# Fitting a nanobody to a charged helical surface

How can a binder cover greasy side chains while satisfying the charges beside them? The target, a putative zinc-finger domain-containing protein from Actinomycetes, poses this problem with helices that mix leucine and valine with glutamate and arginine.

Target sequence: MISCSEAVDRLWAYLDASIGGAERQAVEEHLALCLRCCGELEFAVELRRFLAASGREEIPPDVLARLRTALEGLGP

Starting nanobody: QVQLQESGGGLVQAGGSLRLSCAASGRSAIIYRAGWYRQAPGKEREFVATIFIGGRTDYADSVKGRFTISRDNAKNTVYLQMNSLKPEDTAVYYCAAELIGEGGYYPNPNGEYDYWGQGTQVTVSS

Structure prediction before any mutation:
Amino acid sequence: MISCSEAVDRLWAYLDASIGGAERQAVEEHLALCLRCCGELEFAVELRRFLAASGREEIPPDVLARLRTALEGLGP
Amino acid sequence: QVQLQESGGGLVQAGGSLRLSCAASGRSAIIYRAGWYRQAPGKEREFVATIFIGGRTDYADSVKGRFTISRDNAKNTVYLQMNSLKPEDTAVYYCAAELIGEGGYYPNPNGEYDYWGQGTQVTVSS
Repeated sequence: MISCSEAVDRLWAYLDASIGGAERQAVEEHLALCLRCCGELEFAVELRRFLAASGREEIPPDVLARLRTALEGLGP
Repeated sequence: QVQLQESGGGLVQAGGSLRLSCAASGRSAIIYRAGWYRQAPGKEREFVATIFIGGRTDYADSVKGRFTISRDNAKNTVYLQMNSLKPEDTAVYYCAAELIGEGGYYPNPNGEYDYWGQGTQVTVSS
């Protein structure tokens, strides 16, 4: 089973379908059991939804601040 | 290739309870957001409840306190527990879902659901 850190690192690629096979399955198995990572996925999806609805490539300052906070929590 | 299958409908006396299930099947599909809608004869389809992958929920005022939406992510299944049923709850109940599949996730601009089930009949006798 992959870790929460490994799952979070792959969520954007998972949503873009840029991972597949065993790697995609490992993320899905983690999401089936981990509410924190489901919450992280929901945040990522809602960000993508906001960008699609706006028709803009710019990220609103408040969304960007939330994203920066999430990225700092992941570490280098 | 993804299918939503509702189950659990039937005939029940007023004051009774039913539990509806909605299972997503097909290739590698995870329910991001699911909802229950209902349509009584001669009426427009109306919102009942919704749930997101992270557990956030919302309900129509007419069912709040009586119905509970929940999900089991391991089973890729969504449930609607309907308590204190009234004859006014008689309708065909539809499951709708926004999924993440093998092709990824691209949100619908208007918040529309990707898939709808065929519906399950709920009949509440007085």

All structures and binding outcomes here are computed, not measured. Numbering runs sequentially along each chain, without an antibody scheme. Each round changes the nanobody's working design, and only predicted improvements carry forward.

## CDR1, CDR2 and their neighbours

Y32 in CDR1 lies against target E42 and V45 and hydrogen-bonds to E46, while the backbone of G54 in CDR2 bonds to target E42. Would Y32->H with G54->A hurt how the nanobody sticks?

Yes, it is predicted to hurt. A54 keeps the backbone bond and touches target C38 and E42, but H32 retains only target V45. Histidine may be too short to replace tyrosine.

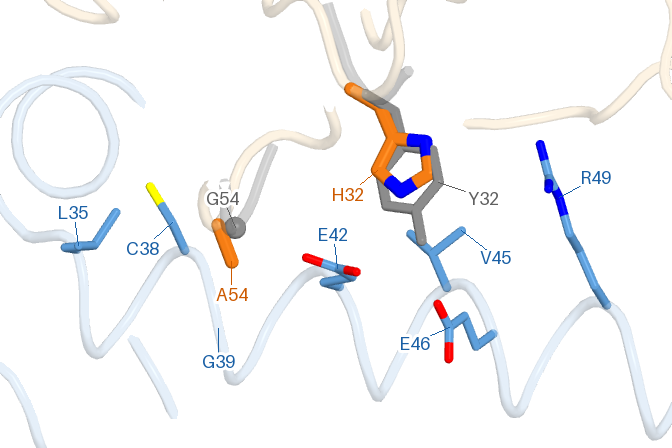
Y32->H and G54->A near target C38, E42, V45 and E46, with old side chains gray, new ones orange and target residues blue. Here and below, any dashes link polar atoms that lie close in one sampled model; a bond that most other predictions lack is treated as absent in the text.

S28 in CDR1 grazes target R24 and E28, and Y106 in CDR3 grazes target D16 and R48. How do S28->K and Y106->E affect the favourability of binding?

It goes up in the prediction, and both are kept. K28 only brushes target E28 and E106 has no lasting partner, but binder R56 gains a salt bridge to target E46. Better charge matching may contribute.

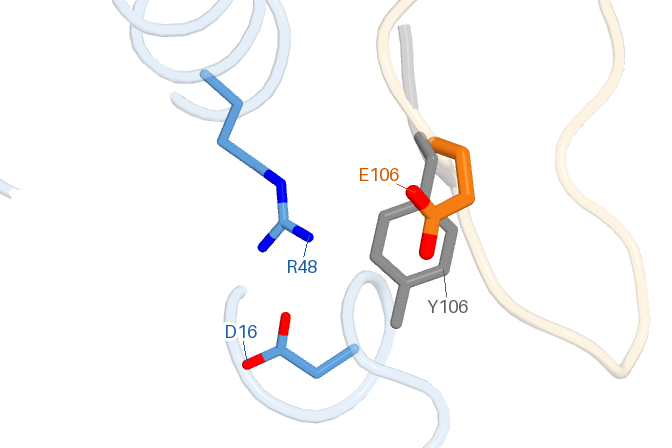
Y106->E beside target D16 and R48.

I53 in CDR2 rests on target C38 and E42, while G104 in CDR3 skims target Y14, L15, A17 and R24. After I53->A and G104->L, does binding go down?

Yes, predicted binding falls sharply. No reliable pose emerges, so lost packing at 53 and crowding at 104 are only guesses.

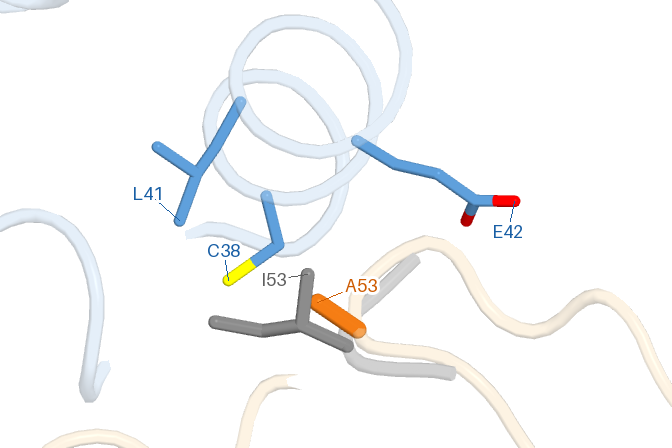
I53->A beside target C38, L41 and E42.

I30 in CDR1 now touches target Y14, and G54 has its backbone bond to target E42. Would you expect I30->F with G54->F to destabilise the complex?

Yes, strong destabilisation is predicted. F30 meets target E28, L31 and A32, and F54 keeps its bond while covering target L35, C38, G39 and E42. Yet binder I53 loses target E42, suggesting that added bulk displaces CDR2.

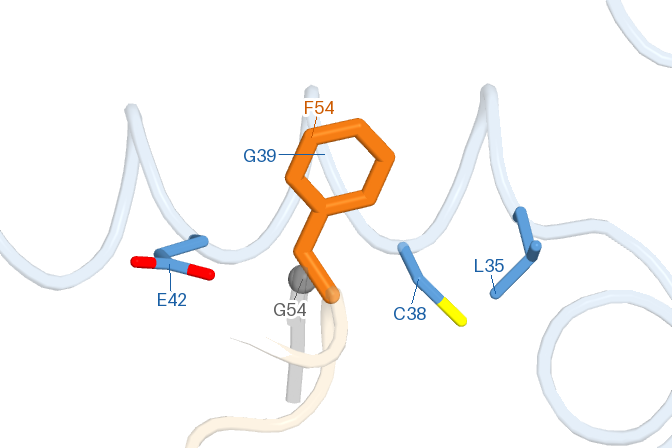
G54->F among target L35, C38, G39 and E42.

R27 in CDR1 has no regular partner, whereas Y32 engages target E42, V45 and E46. Compared with the working design, does R27->Y with Y32->H improve binding?

No, predicted binding declines steeply. Y27 stays unengaged, while H32 touches target E42 and V45 and hydrogen-bonds to R49 instead of E46. Both H32 variants lack the bond to target E46, a plausible shared weakness.

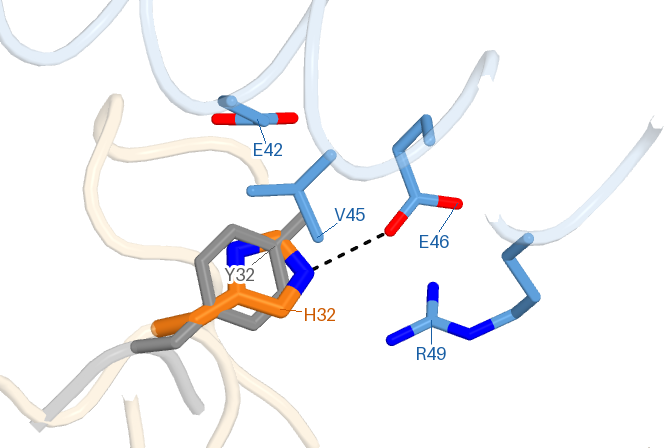
Y32->H near target E42, V45, E46 and R49.

## The rim and the acidic centre

In CDR3, the backbone of G101 hydrogen-bonds to target R24, and Y113 makes no lasting contact. If we swap in G101->L and Y113->F, does the nanobody hold on differently?

Yes, it is predicted to hold better, so both stay. L101 keeps the bond and F113 remains unengaged. Binder Y32 gains a bond to the target E42 backbone and binder P107 reaches target V45, although R56 loses its bridge to target E46. The benefit may be indirect, through loop positioning.

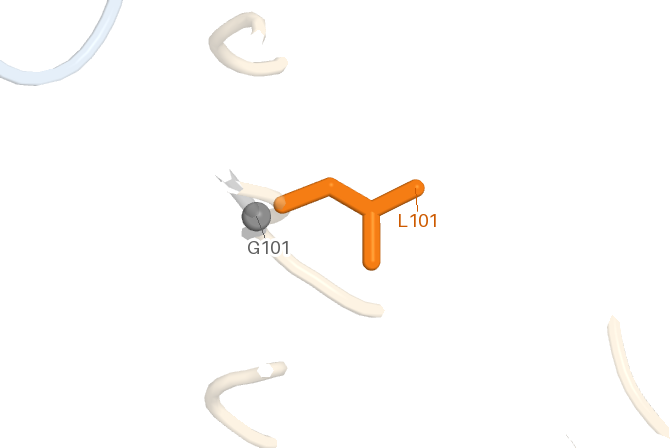
G101->L, with no target residue near enough to draw.

In CDR2, F52 leans on target E42 and E46, and R56 forms a salt bridge with target E42. Would F52->K with R56->N hurt binding?

No, little effect is predicted, and the working design stands. K52 keeps the packing and bridges to target E46, while N56 touches and hydrogen-bonds to target E42. One salt bridge may compensate for the other.

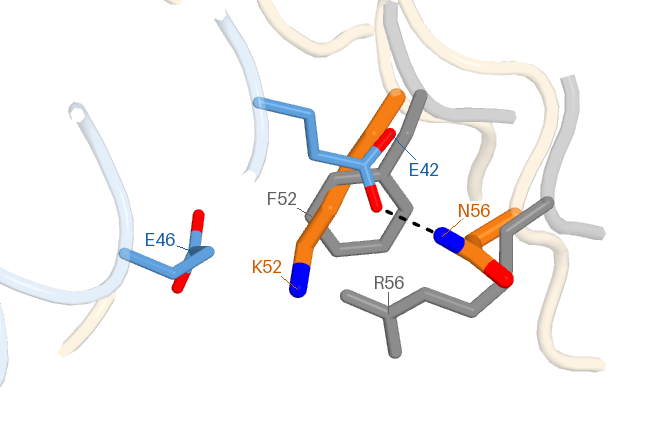
F52->K and R56->N facing target E42 and E46.

Binder K28 now forms a salt bridge with target E28, while G104 still skims the patch around target L15. What do K28->H and G104->F do to the favourability of binding?

It is computed to go down. H28 touches and hydrogen-bonds to target E28, and F104 merely brushes target A17. Losing either the charge pair or glycine's flexibility could be responsible.

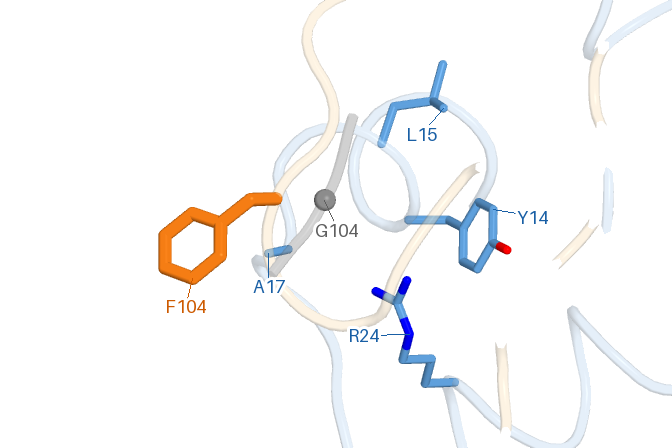
G104->F near target Y14, L15, A17 and R24.

Y32 and F52 both contact target E42 and E46, with Y32 also against target V45. After Y32->N and F52->Y, does binding drop?

Yes, a large drop is predicted. N32 keeps only target V45, and Y52 only target E42. The loss of Y32's hydrogen bonds is a likely cause, though Y52 may share the blame.

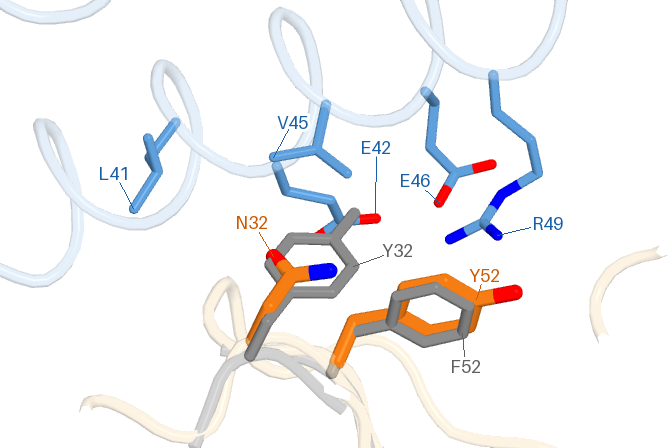
Y32->N and F52->Y near target E42, V45 and E46.

G54 bonds through its backbone to target E42, and E102 in CDR3 lightly touches target A17 and R24. Should G54->M with E102->D destabilise the complex?

Yes, the modelled complex is much less stable. D102 gains a salt bridge to target R24, and M54 reaches target L35, C38 and G39. However, both the backbone bond and binder I53's contact with target E42 vanish, again suggesting little room at 54.

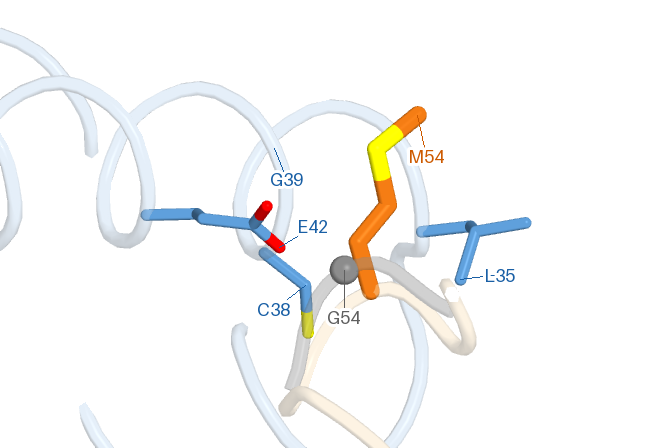
G54->M among target L35, C38, G39 and E42.

## CDR3 and the loops alongside it

In CDR3, E98 pairs with the charge of target R49, and P107 sits against target V45, R48 and R49. Does E98->M with P107->N bind better than the working design?

No, predicted binding is far weaker. M98 touches target R49 without a salt bridge, N107 makes only glancing contacts, and the nanobody shifts, breaking K28's bridge to target E28. The charge pair and rigid proline may together hold it in register.

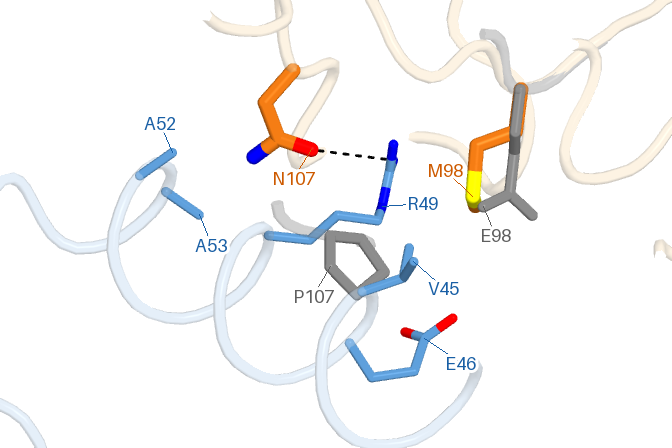
E98->M and P107->N near target V45, R49, A52 and A53, with the old binder laid onto the new pose.

I53 nestles against target C38 and E42, and L101's backbone bonds to target R24. With I53->R and L101->Y swapped in, does the grip change?

Yes, it is predicted to loosen greatly. Y101 keeps its bond, and R53 touches target C38 and bonds to the target L31 backbone, but binder G54 loses its bond to target E42. The long, charged arginine probably unsettles CDR2.

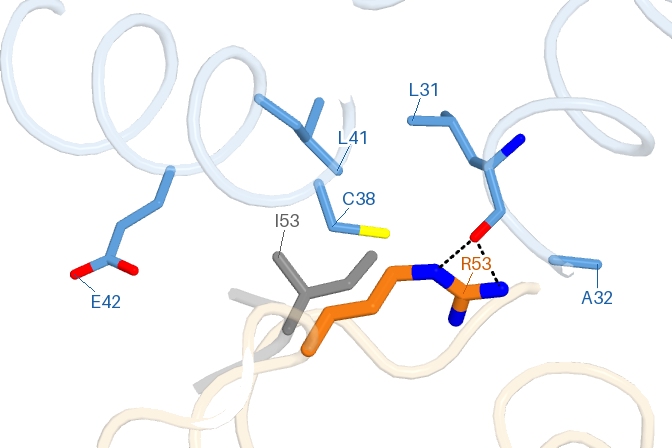
I53->R near target L31, C38, L41 and E42.

In CDR3, I100 rests on target Y14, and P109 on target A52 and A53. Would I100->F with P109->S hurt how the nanobody sticks?

Yes, it is expected to hurt. F100 meets target L15 and L41 instead, while S109 only grazes target R49. Binder L101 and P107 lose target R24 and V45 respectively, hinting at a disturbance along the loop.

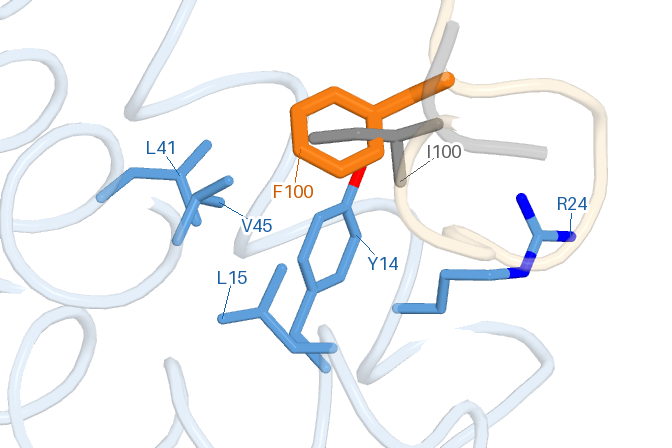
I100->F near target Y14, L15, R24 and L41.

F52 lies against target E42 and E46, and the backbone of N108 in CDR3 bonds to target R49. How does the favourability of binding respond to F52->Y and N108->E?

It falls steeply in the prediction. Without a trustworthy pose, contacts cannot explain why. Both Y52 variants fare badly, but neither isolates the added hydroxyl.

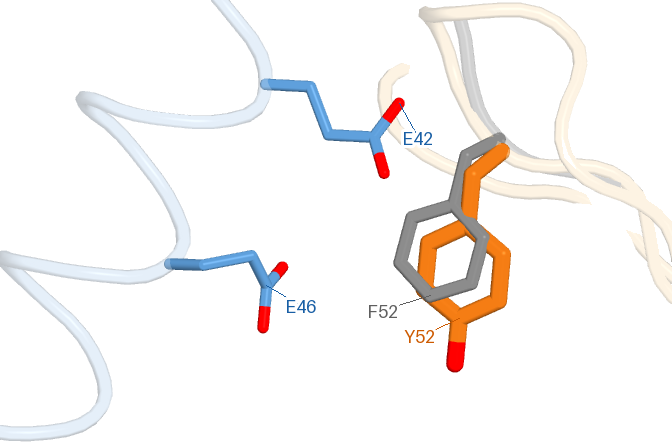
F52->Y beside target E42 and E46, with the variant laid onto the earlier design's pose.

In CDR3, G103 brushes target A17, while Y105 touches target V45 and bonds backbone to backbone with target L15. After G103->E and Y105->H, does binding go down?

No, predicted binding goes up instead, and both are kept. E103 still only brushes target A17. H105 preserves both contacts and adds a backbone bond to target R48. That bond may help, though neither change can be credited alone.

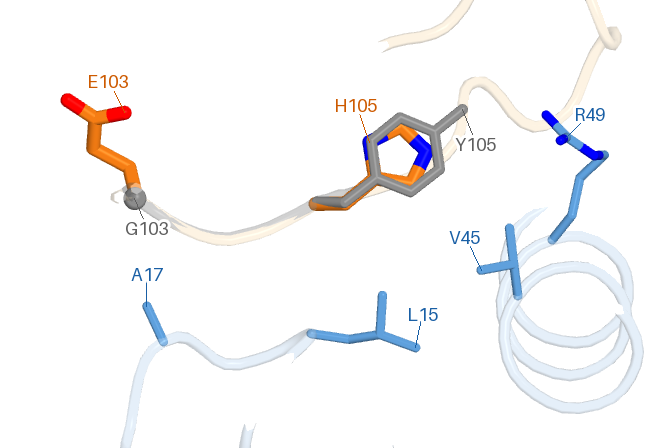
G103->E and Y105->H near target L15, A17, V45 and R49.

Y32 still spans target E42, V45 and E46, while E102 skims target A17 and R24. Would you expect Y32->T with E102->N to destabilise the complex?

Yes, a large loss of stability is predicted. N102 keeps the same faint contacts, but T32 loses the hydrogen bonds and scarcely reaches target V45. Threonine has a hydroxyl too, but apparently lacks the length to deliver it.

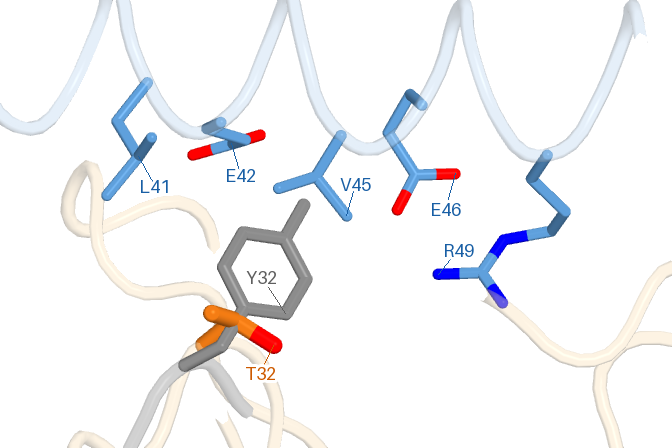
Y32->T near target E42, V45 and E46.

## What this target wants

The best design carries S28->K, G101->L, G103->E, Y105->H, Y106->E and Y113->F. It has a confidently modelled interface and is predicted to bind far better than the starting nanobody.

Its sequence: QVQLQESGGGLVQAGGSLRLSCAASGRKAIIYRAGWYRQAPGKEREFVATIFIGGRTDYADSVKGRFTISRDNAKNTVYLQMNSLKPEDTAVYYCAAELILEEGHEPNPNGEFDYWGQGTQVTVSS

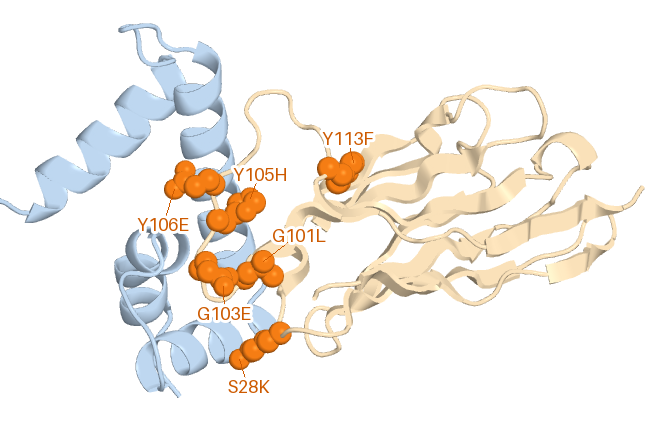
The whole final complex, with the target pale blue, the binder pale orange and side chains that differ from the start as orange spheres.

Because changes come in pairs, preferences at single positions are inferences. Around target E42, the predictions favour a long, hydrogen-bonding tyrosine at binder position 32, phenylalanine at 52, hydrophobic isoleucine at 53 and glycine at 54. A positive charge nearby also seems to suit, either R56 or K52 combined with N56.

In CDR3, they favour acidic E98 facing target R49, aliphatic I100 against target Y14 and L15, glycine at 104, and prolines at 107 and 109 along the target helix. Backbone bonds from binder positions 101, 105 and 108 complete the fit, with K28 pairing with target E28 at the rim.

The predictions disfavour shorter side chains at 32, tyrosine at 52, alanine or arginine at 53, and added bulk at 54 or 104, even where new contacts appear. They favour tuning the edges of the interface while keeping its central side chains and backbone bonds.